The target was RNA polymerase subunit sigma-24, from Planctomycetota.

Target sequence: MQPDGNSAAKFEYSALVRSLGPGLTLLARQWCDAPEDVVQEAFLKLFHQTPFPENPRAWLFKVVRRDALNASRAQSRRKKREQISRGERVNWFCDSIEESLDGELVTRALKSQPGPIREILVLRLWNELSFDEIAELAGISPRTASRRYQSGLQAIRSQLNIKLEEFTRG

Starting minibinder: MRKMPTKEELDKEAKEIQREYDKDMDELEKEPEAILAEKGEKSYEDLLEFVRKELKIFRKFNKKLVSWVGKYLQLPESED

Backbone model:
């Protein structure tokens, strides 16, 4: 038998995983090649966190962002050391995008954006964070977050319109 | 798939995507209740396997949401 109320914590934990898991995975994808590993580890860290955070949602976004960035840096160092390796890991979302035209268009448009802009777009569009929440997470002002979002959104829409015109002509 | 859907059609699609996710998660959460209740080292490995199944469902949901957002962003902006 599990001691110390593990079953009750499991139910609350499961609700967080269900509600936040997809968005956290998409956030991690913006920075690293193995986003699922980052998210899995973040949830395990939350499960063991003492004291339990007052705002576990904000805590999870912070941990996932931090760990995805750290993983990105480790990946860069490994690639530099290997220099000639052809065994690059396949980005799982790149594979899924090739399966859907609409997904392909969006992902290409997102990839064309600088990482900080991509992150803000993902946080706003898929995770529905407020600009105040994005600002605190990314270490910028809410006004900067809003400006970057609007600029990125305009660029994405412009790229989507261009790609759509090319398809309708062909 | 070259015709852009209406806002109403996109709203319906979003609800369908969410219902599919909820169905997949409901089914998964019933399957491993005994696994999550178990103790110790075996429970840890069973938890990792359960989380891997969750991550597959997240990926499936995210593929659909990415496509959906692409359609949404191409809707004409509403007039005043």
């Amino acid at each position: 038998m599990q001691p110390d109320g593990n079953s009750a914590a499991k139910f609350e934990y499961s609700a967080l995983v269900r509600s936040l898991g997809p968005g956290l995975t998409l956030l991690a994808r913006q920075w690293c090649d193995a986003p699922e590993d980052v998210v899995q580890e973040a949830f395990l860290k939350l499960f063991h966190q003492t004291p339990f955070p007052e705002n576990p949602r904000a805590w999870l976004f912070k941990v996932v962002r931090r760990d995805a960035l750290n993983a990105s840096r480790a990946q860069s160092r490994r690639k530099k050391r290997e220099q000639i390796s052809r065994g690059e890991r396949v980005n799982w979302f790149c594979d899924s995008i090739e399966e859907s035209l609409d997904g392909e268009l969006v992902t290409r448009a997102l990839k064309s954006q600088p990482g900080p802009i991509r992150e803000i777009l993902v946080l706003r569009l898929w995770n529905e964070l407020s600009f105040d929440e994005i600002a605190e997470l990314a270490g910028i002002s809410p006004r900067t977050a809003s400006r970057r979002y609007q600029s990125g959104l305009q660029a994405i829409r412009s790229q989507l319109n261009i790609k759509l015109e090319e398809f309708t002509r062909g | 798939m070259r015709k852009m859907p209406t806002k109403e059609e996109l709203d319906k699609e979003a609800k369908e995507i969410q219902r599919e996710y909820d169905k997949d998660m409901d089914e998964l959460e019933k399957e491993p209740e005994a696994i999550l209740a178990e103790k110790g080292e075996k429970s840890y490995e069973d938890l990792l396997e359960f989380v891997r199944k969750e991550l597959k469902i997240f990926r499936k949901f995210n593929k659909k949401l990415v496509s959906w957002v692409g359609k949404y962003l191409q809707l004409p902006e509403s007039e005043d």

Every structure and outcome here was computed by a predictive model rather than measured.

## Design 1

For Phe58→Leu + Val66→Met + Ser67→Gln, the predicted binding outlook was strongly negative. In the starting binder, our first incumbent, Phe58 lay against the target's Val17, Gly21 and Pro22, and Val66 against its Val106 and Trp126, while Ser67 only grazed the surface. The mutant could not be placed reliably. Resizing two hydrophobic side chains may have spoiled the fit, but no single mutation could be blamed.

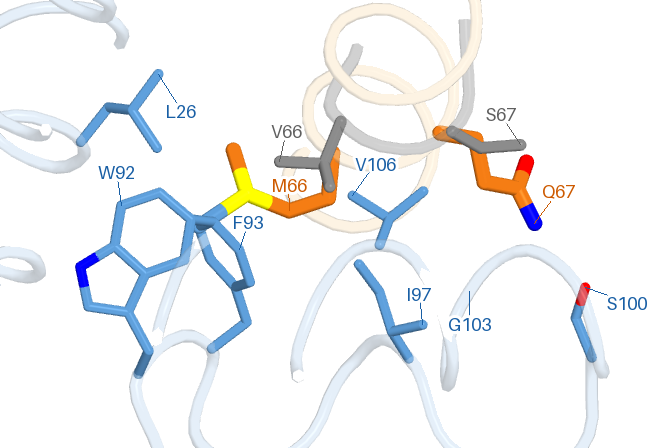
Val66→Met + Ser67→Gln near target Leu26, Trp92, Ser100 and Val106, with old side chains gray, new ones orange and target residues blue. In every panel, a dashed line is a polar contact in that particular model; a bond that most other predictions lack is treated as absent in the text.

## Design 2

Once Asp80→Gln was introduced, the binder was predicted to bind more tightly. At its C-terminal tip, aspartate had found no lasting partner, whereas glutamine hydrogen-bonded to target Arg157, perhaps thanks to its longer reach. This became the incumbent.

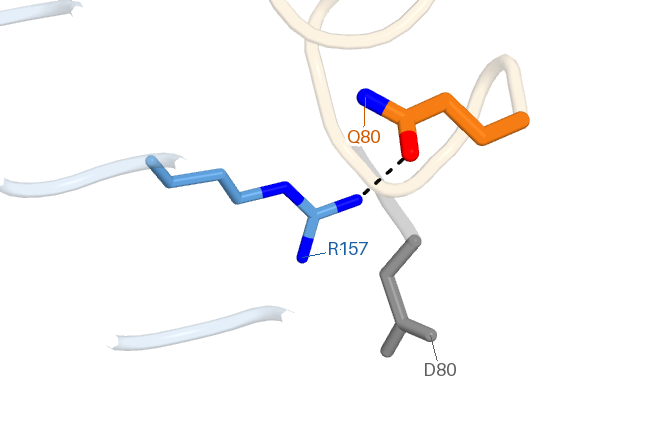
Asp80→Gln beside target Arg157, with the old binder superimposed on the new pose.

## Design 3

Arg2→Val roughly matched the incumbent in predicted binding. In the binder's N-terminal loop, arginine had brushed target Thr168, while valine rested on target Phe167. That hydrophobic contact brought no evident advantage, and Arg2 stayed.

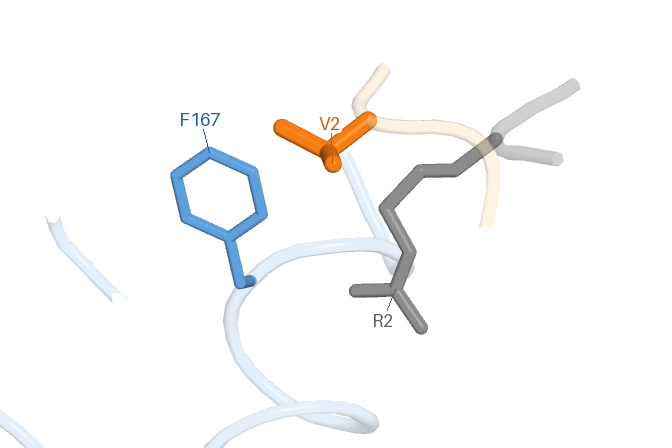
Arg2→Val beside target Phe167, with the old binder superimposed on the new pose.

## Design 4

Following Leu73→Arg, the complex showed severely impaired predicted binding. Leucine, on the binder's second helix, had nestled against target Leu153 and Leu160. With arginine, no dependable arrangement emerged, plausibly because a charged group is costly to bury among leucines. The incumbent stood.

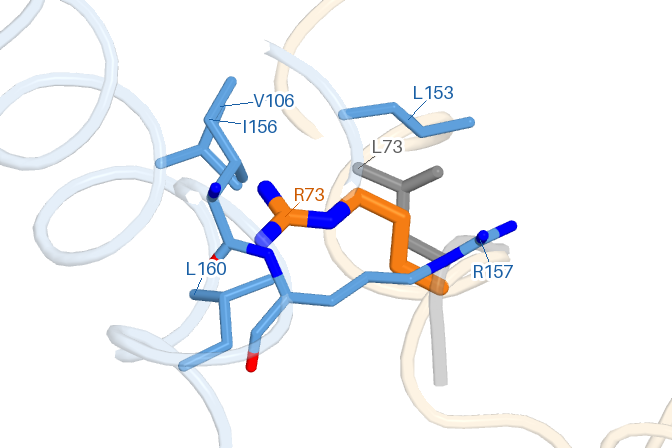
Leu73→Arg overlaid on the earlier design's pose, near target Leu153, Arg157 and Leu160.

## Design 5

For Leu73→Lys, the computed binding outlook was also strongly negative. Leucine's packing against target Leu153 and Leu160 again gave way to an uncertain placement of the binder. Both positively charged replacements were dropped, and together they suggested that this patch needed a nonpolar partner.

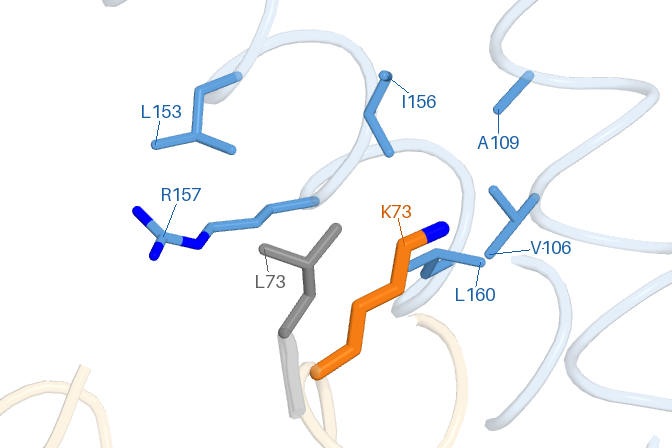
Leu73→Lys overlaid on the earlier design's pose, near target Leu153, Ile156 and Leu160.

## Design 6

With Phe58→Met + Arg59→Ser + Leu73→Phe in place, the design became a much weaker predicted binder. Methionine kept Phe58's partners, and the new phenylalanine touched target Ile156 as well as Leu153 and Leu160. Serine, however, gave up the salt bridge to target Glu36, and binder Lys71 lost contact with target Asp102. The missing charge pair or a poorer hydrophobic fit could have been responsible, and the whole set was discarded.

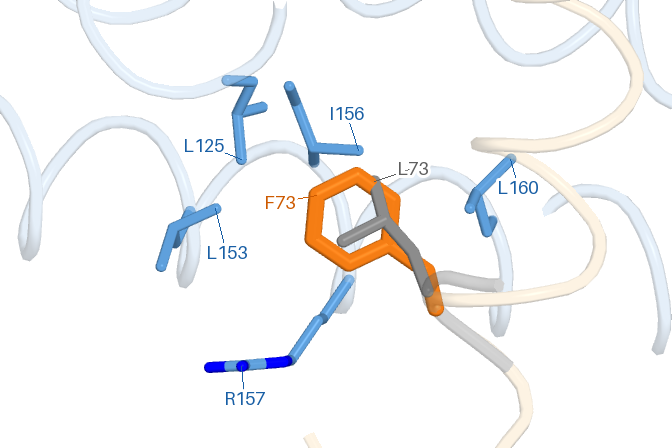
Leu73→Phe among target Leu125, Leu153, Ile156 and Leu160.

## Design 7

Asn62→Met + Ser67→Tyr + Lys71→Asn fell far short of the incumbent in predicted binding. On the binder's second helix, Asn62 had hydrogen-bonded to the backbone of target Pro22, Ser67 had bonded to target Ser100, and Lys71 had leaned on target Asp102. The mutant had no trustworthy bound structure and was set aside. Methionine's side chain cannot donate asparagine's hydrogen bond, and tyrosine may have been too bulky, but neither was tested alone.

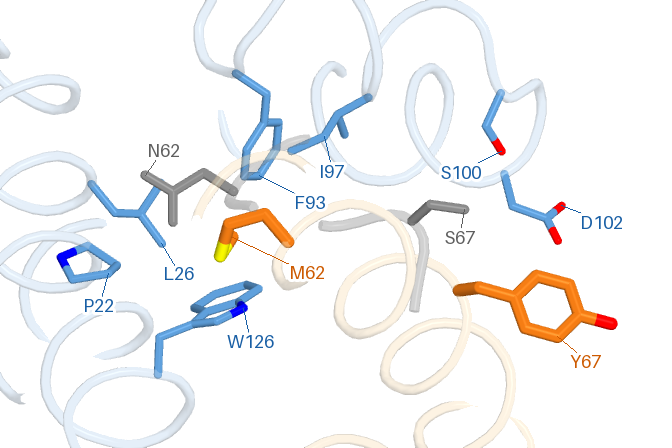
Asn62→Met + Ser67→Tyr near target Pro22, Leu26, Ser100 and Asp102.

## Design 8

Following Val69→Thr, the modelled complex showed improved binding. Valine, on the second helix, had packed against target Trp126. The similarly shaped threonine preserved that contact and added a hydrogen bond to the same tryptophan, a likely source of the gain. Binder Arg2 also formed a salt bridge with target Asp102. This became the incumbent.

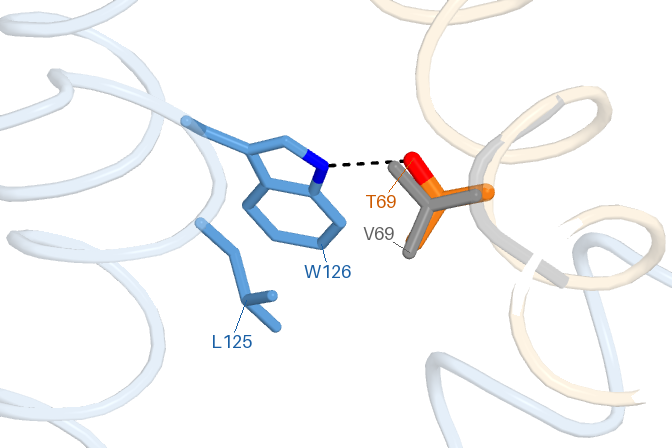
Val69→Thr beside target Leu125 and Trp126.

## Design 9

For Pro32→Phe + Lys42→Pro + Arg52→Gln, the predicted binding outlook was neutral. Binder positions 32 and 42 had no persistent target partners before or after, and position 52 still only skimmed target Gln40. Binder Leu47 and Leu48 lost their packing with target Leu44, and Leu48 its backbone hydrogen bond to target Gln40, at no apparent cost. The incumbent stayed.

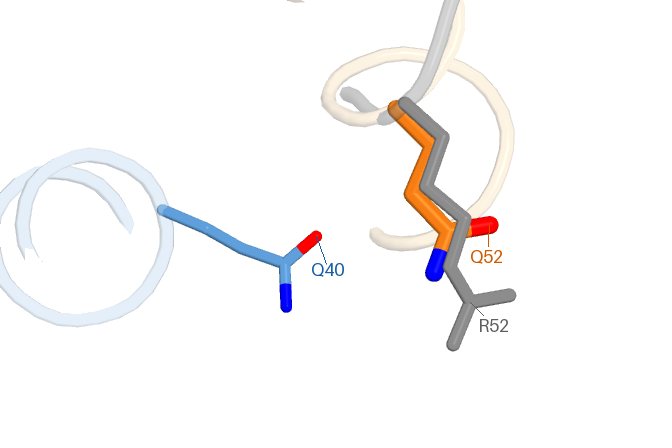
Arg52→Gln, one of the three mutations, near target Gln40.

## Design 10

Once Arg52→Gln was introduced alone, predicted binding was neither tighter nor weaker. This second-helix position went from grazing target Gln40 to hydrogen-bonding with it. Meanwhile, binder Leu48 lost its backbone bond to that glutamine and its contact with target Leu44, so the changes may have cancelled. The design was not kept.

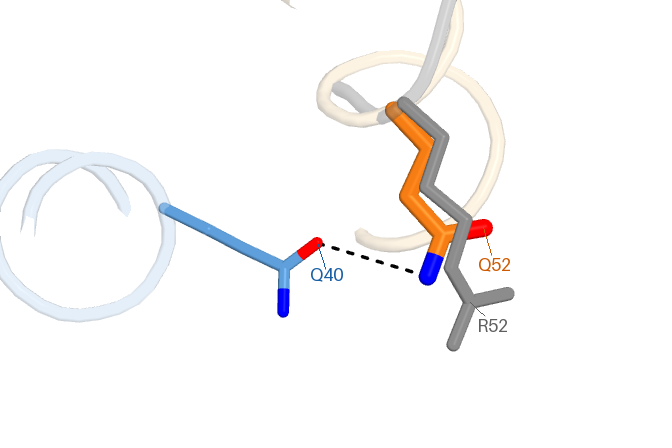
Arg52→Gln beside target Gln40.

## Design 11

Lys42→Pro alone stood about level with the incumbent in the predictions. Neither residue engaged the target steadily from the loop between the binder's helices. That loop apparently tolerated a rigid proline, but the incumbent remained.

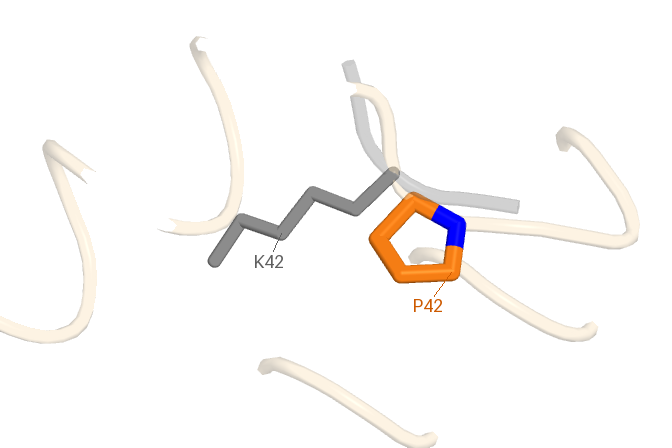
Lys42→Pro, with no target residue near enough to show.

## Design 12

Following Pro32→Phe alone, the complex showed essentially unchanged predicted binding. This first-helix position had no stable target contact either way. Elsewhere, binder Lys63 and Val66 picked up target Trp92 and Phe93, respectively, while binder Leu48 let go of target Gln40 and Leu44, possibly an even trade. The incumbent was retained.

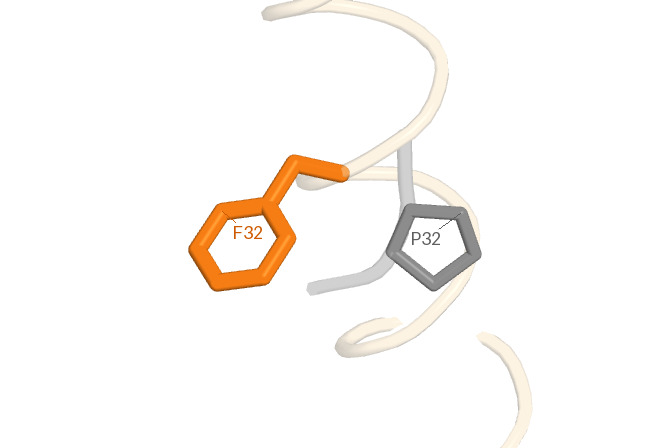
Pro32→Phe, with no target residue within drawing range.

## Design 13

For Glu77→Asn, the computed binding outlook was neutral. In the binder's tail, packing and a salt bridge with target Arg157 gave way to a hydrogen bond, and binder Arg2 lost its bridge to target Asp102. A neutral polar partner for Arg157 seemed sufficient here, though Glu77 was kept.

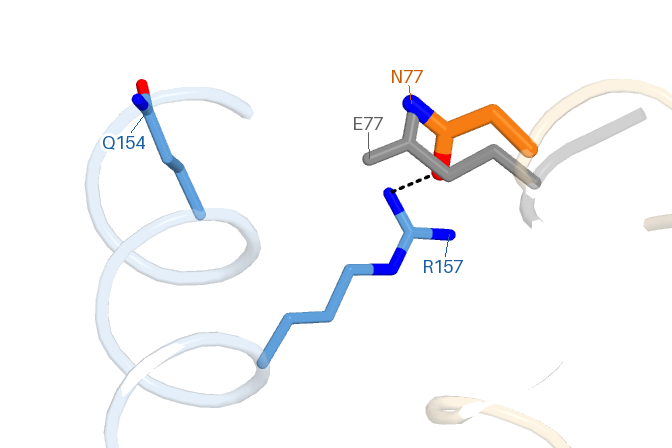
Glu77→Asn near target Gln154 and Arg157.

## Design 14

Once Pro32→Phe + Arg52→Gln + Glu54→Ala were introduced, the design became a tighter predicted binder. Their own contacts did not explain this: position 32 still lacked a steady partner, while 52 and 54 still only brushed target Gln40 and Val17, respectively. Binder Phe50, however, now settled against target Ser14 and Val17, although binder Leu48 lost its backbone bond to target Gln40.

A small, helix-friendly alanine one turn from Phe50 might have made room for that ring. But Glu54→Ala was never tried alone, so the gain belonged to the set, and all three entered the incumbent.

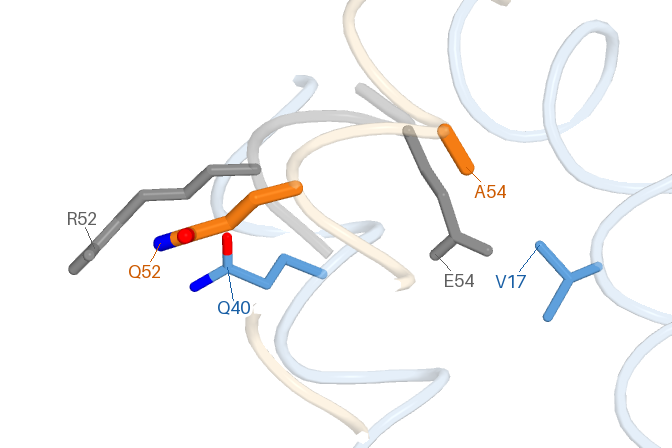
Arg52→Gln + Glu54→Ala near target Val17 and Gln40.

## Design 15

Leu47→Gln roughly equalled the incumbent in predicted binding. Early in the second helix, leucine had rested against target Tyr13, Leu44 and Phe47. Glutamine kept only Phe47 of these but hydrogen-bonded to target His48, which perhaps offset the lost packing. Leu47 stayed.

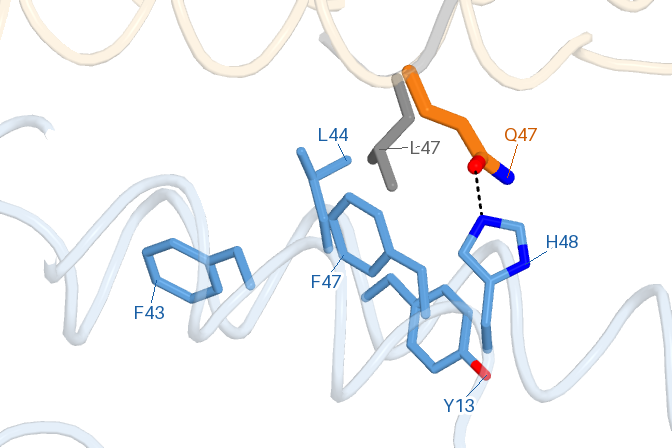
Leu47→Gln among target Tyr13, Leu44, Phe47 and His48.

## Design 16

Following Ser67→Asn, the modelled complex showed little change in binding. Serine's hydrogen bond to the backbone of target Glu99 was replaced by one from asparagine to target Ser100. Either small polar residue appeared to suit this spot, and serine was retained.

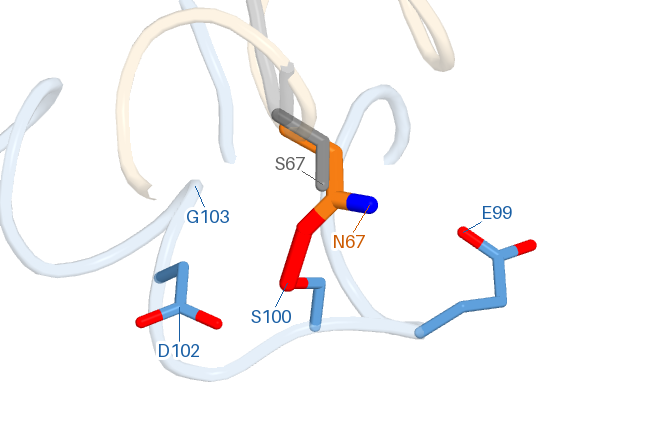
Ser67→Asn near target Glu99, Ser100, Asp102 and Gly103.

## The overall best

Design 14 was the best of the series, with predicted binding far better than the start's and a confidently modelled interface. It carried Pro32→Phe + Arg52→Gln + Glu54→Ala + Val69→Thr + Asp80→Gln.

Final sequence: MRKMPTKEELDKEAKEIQREYDKDMDELEKEFEAILAEKGEKSYEDLLEFVQKALKIFRKFNKKLVSWTGKYLQLPESEQ

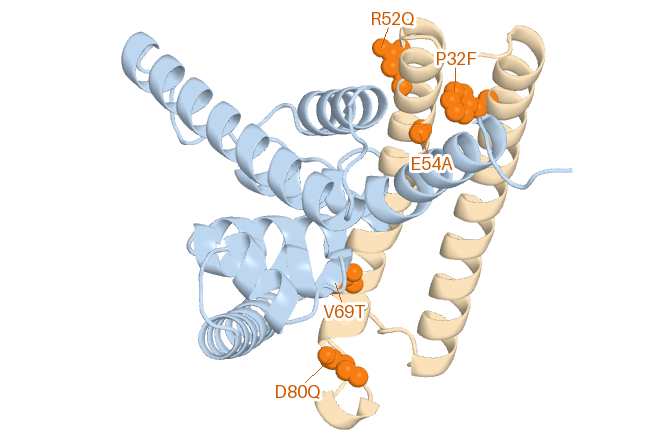
The whole final complex, with the target pale blue, the binder pale orange and side chains differing from the start as orange spheres.

## What this target wanted

The predictions favored a hydrophobic face along the binder's second helix: Phe50 and Phe58 around target Val17, Val51 and Leu55 against target Gln40, Leu65 and Val66 on target Trp126, and Leu73 against target Leu153 and Leu160.

They also favored well-placed hydrogen bonds, most clearly from threonine at 69 to target Trp126 and from glutamine at 80 to target Arg157. The best binder kept Asn62 on the backbone of target Pro22 and Arg59 paired with target Glu36. Its acidic Asp22, Asp26 and Glu29 surrounded target Arg18, though these were never varied.

Binder positions 2, 32, 42, 47, 52 and 77 tolerated the replacements tried, and 67 accepted asparagine. The clearest thing to avoid was positive charge at 73. The predictions also argued against changing several second-helix contacts together, as in the sets involving Phe58, Arg59, Asn62 or Val66, although their individual contributions remained unresolved.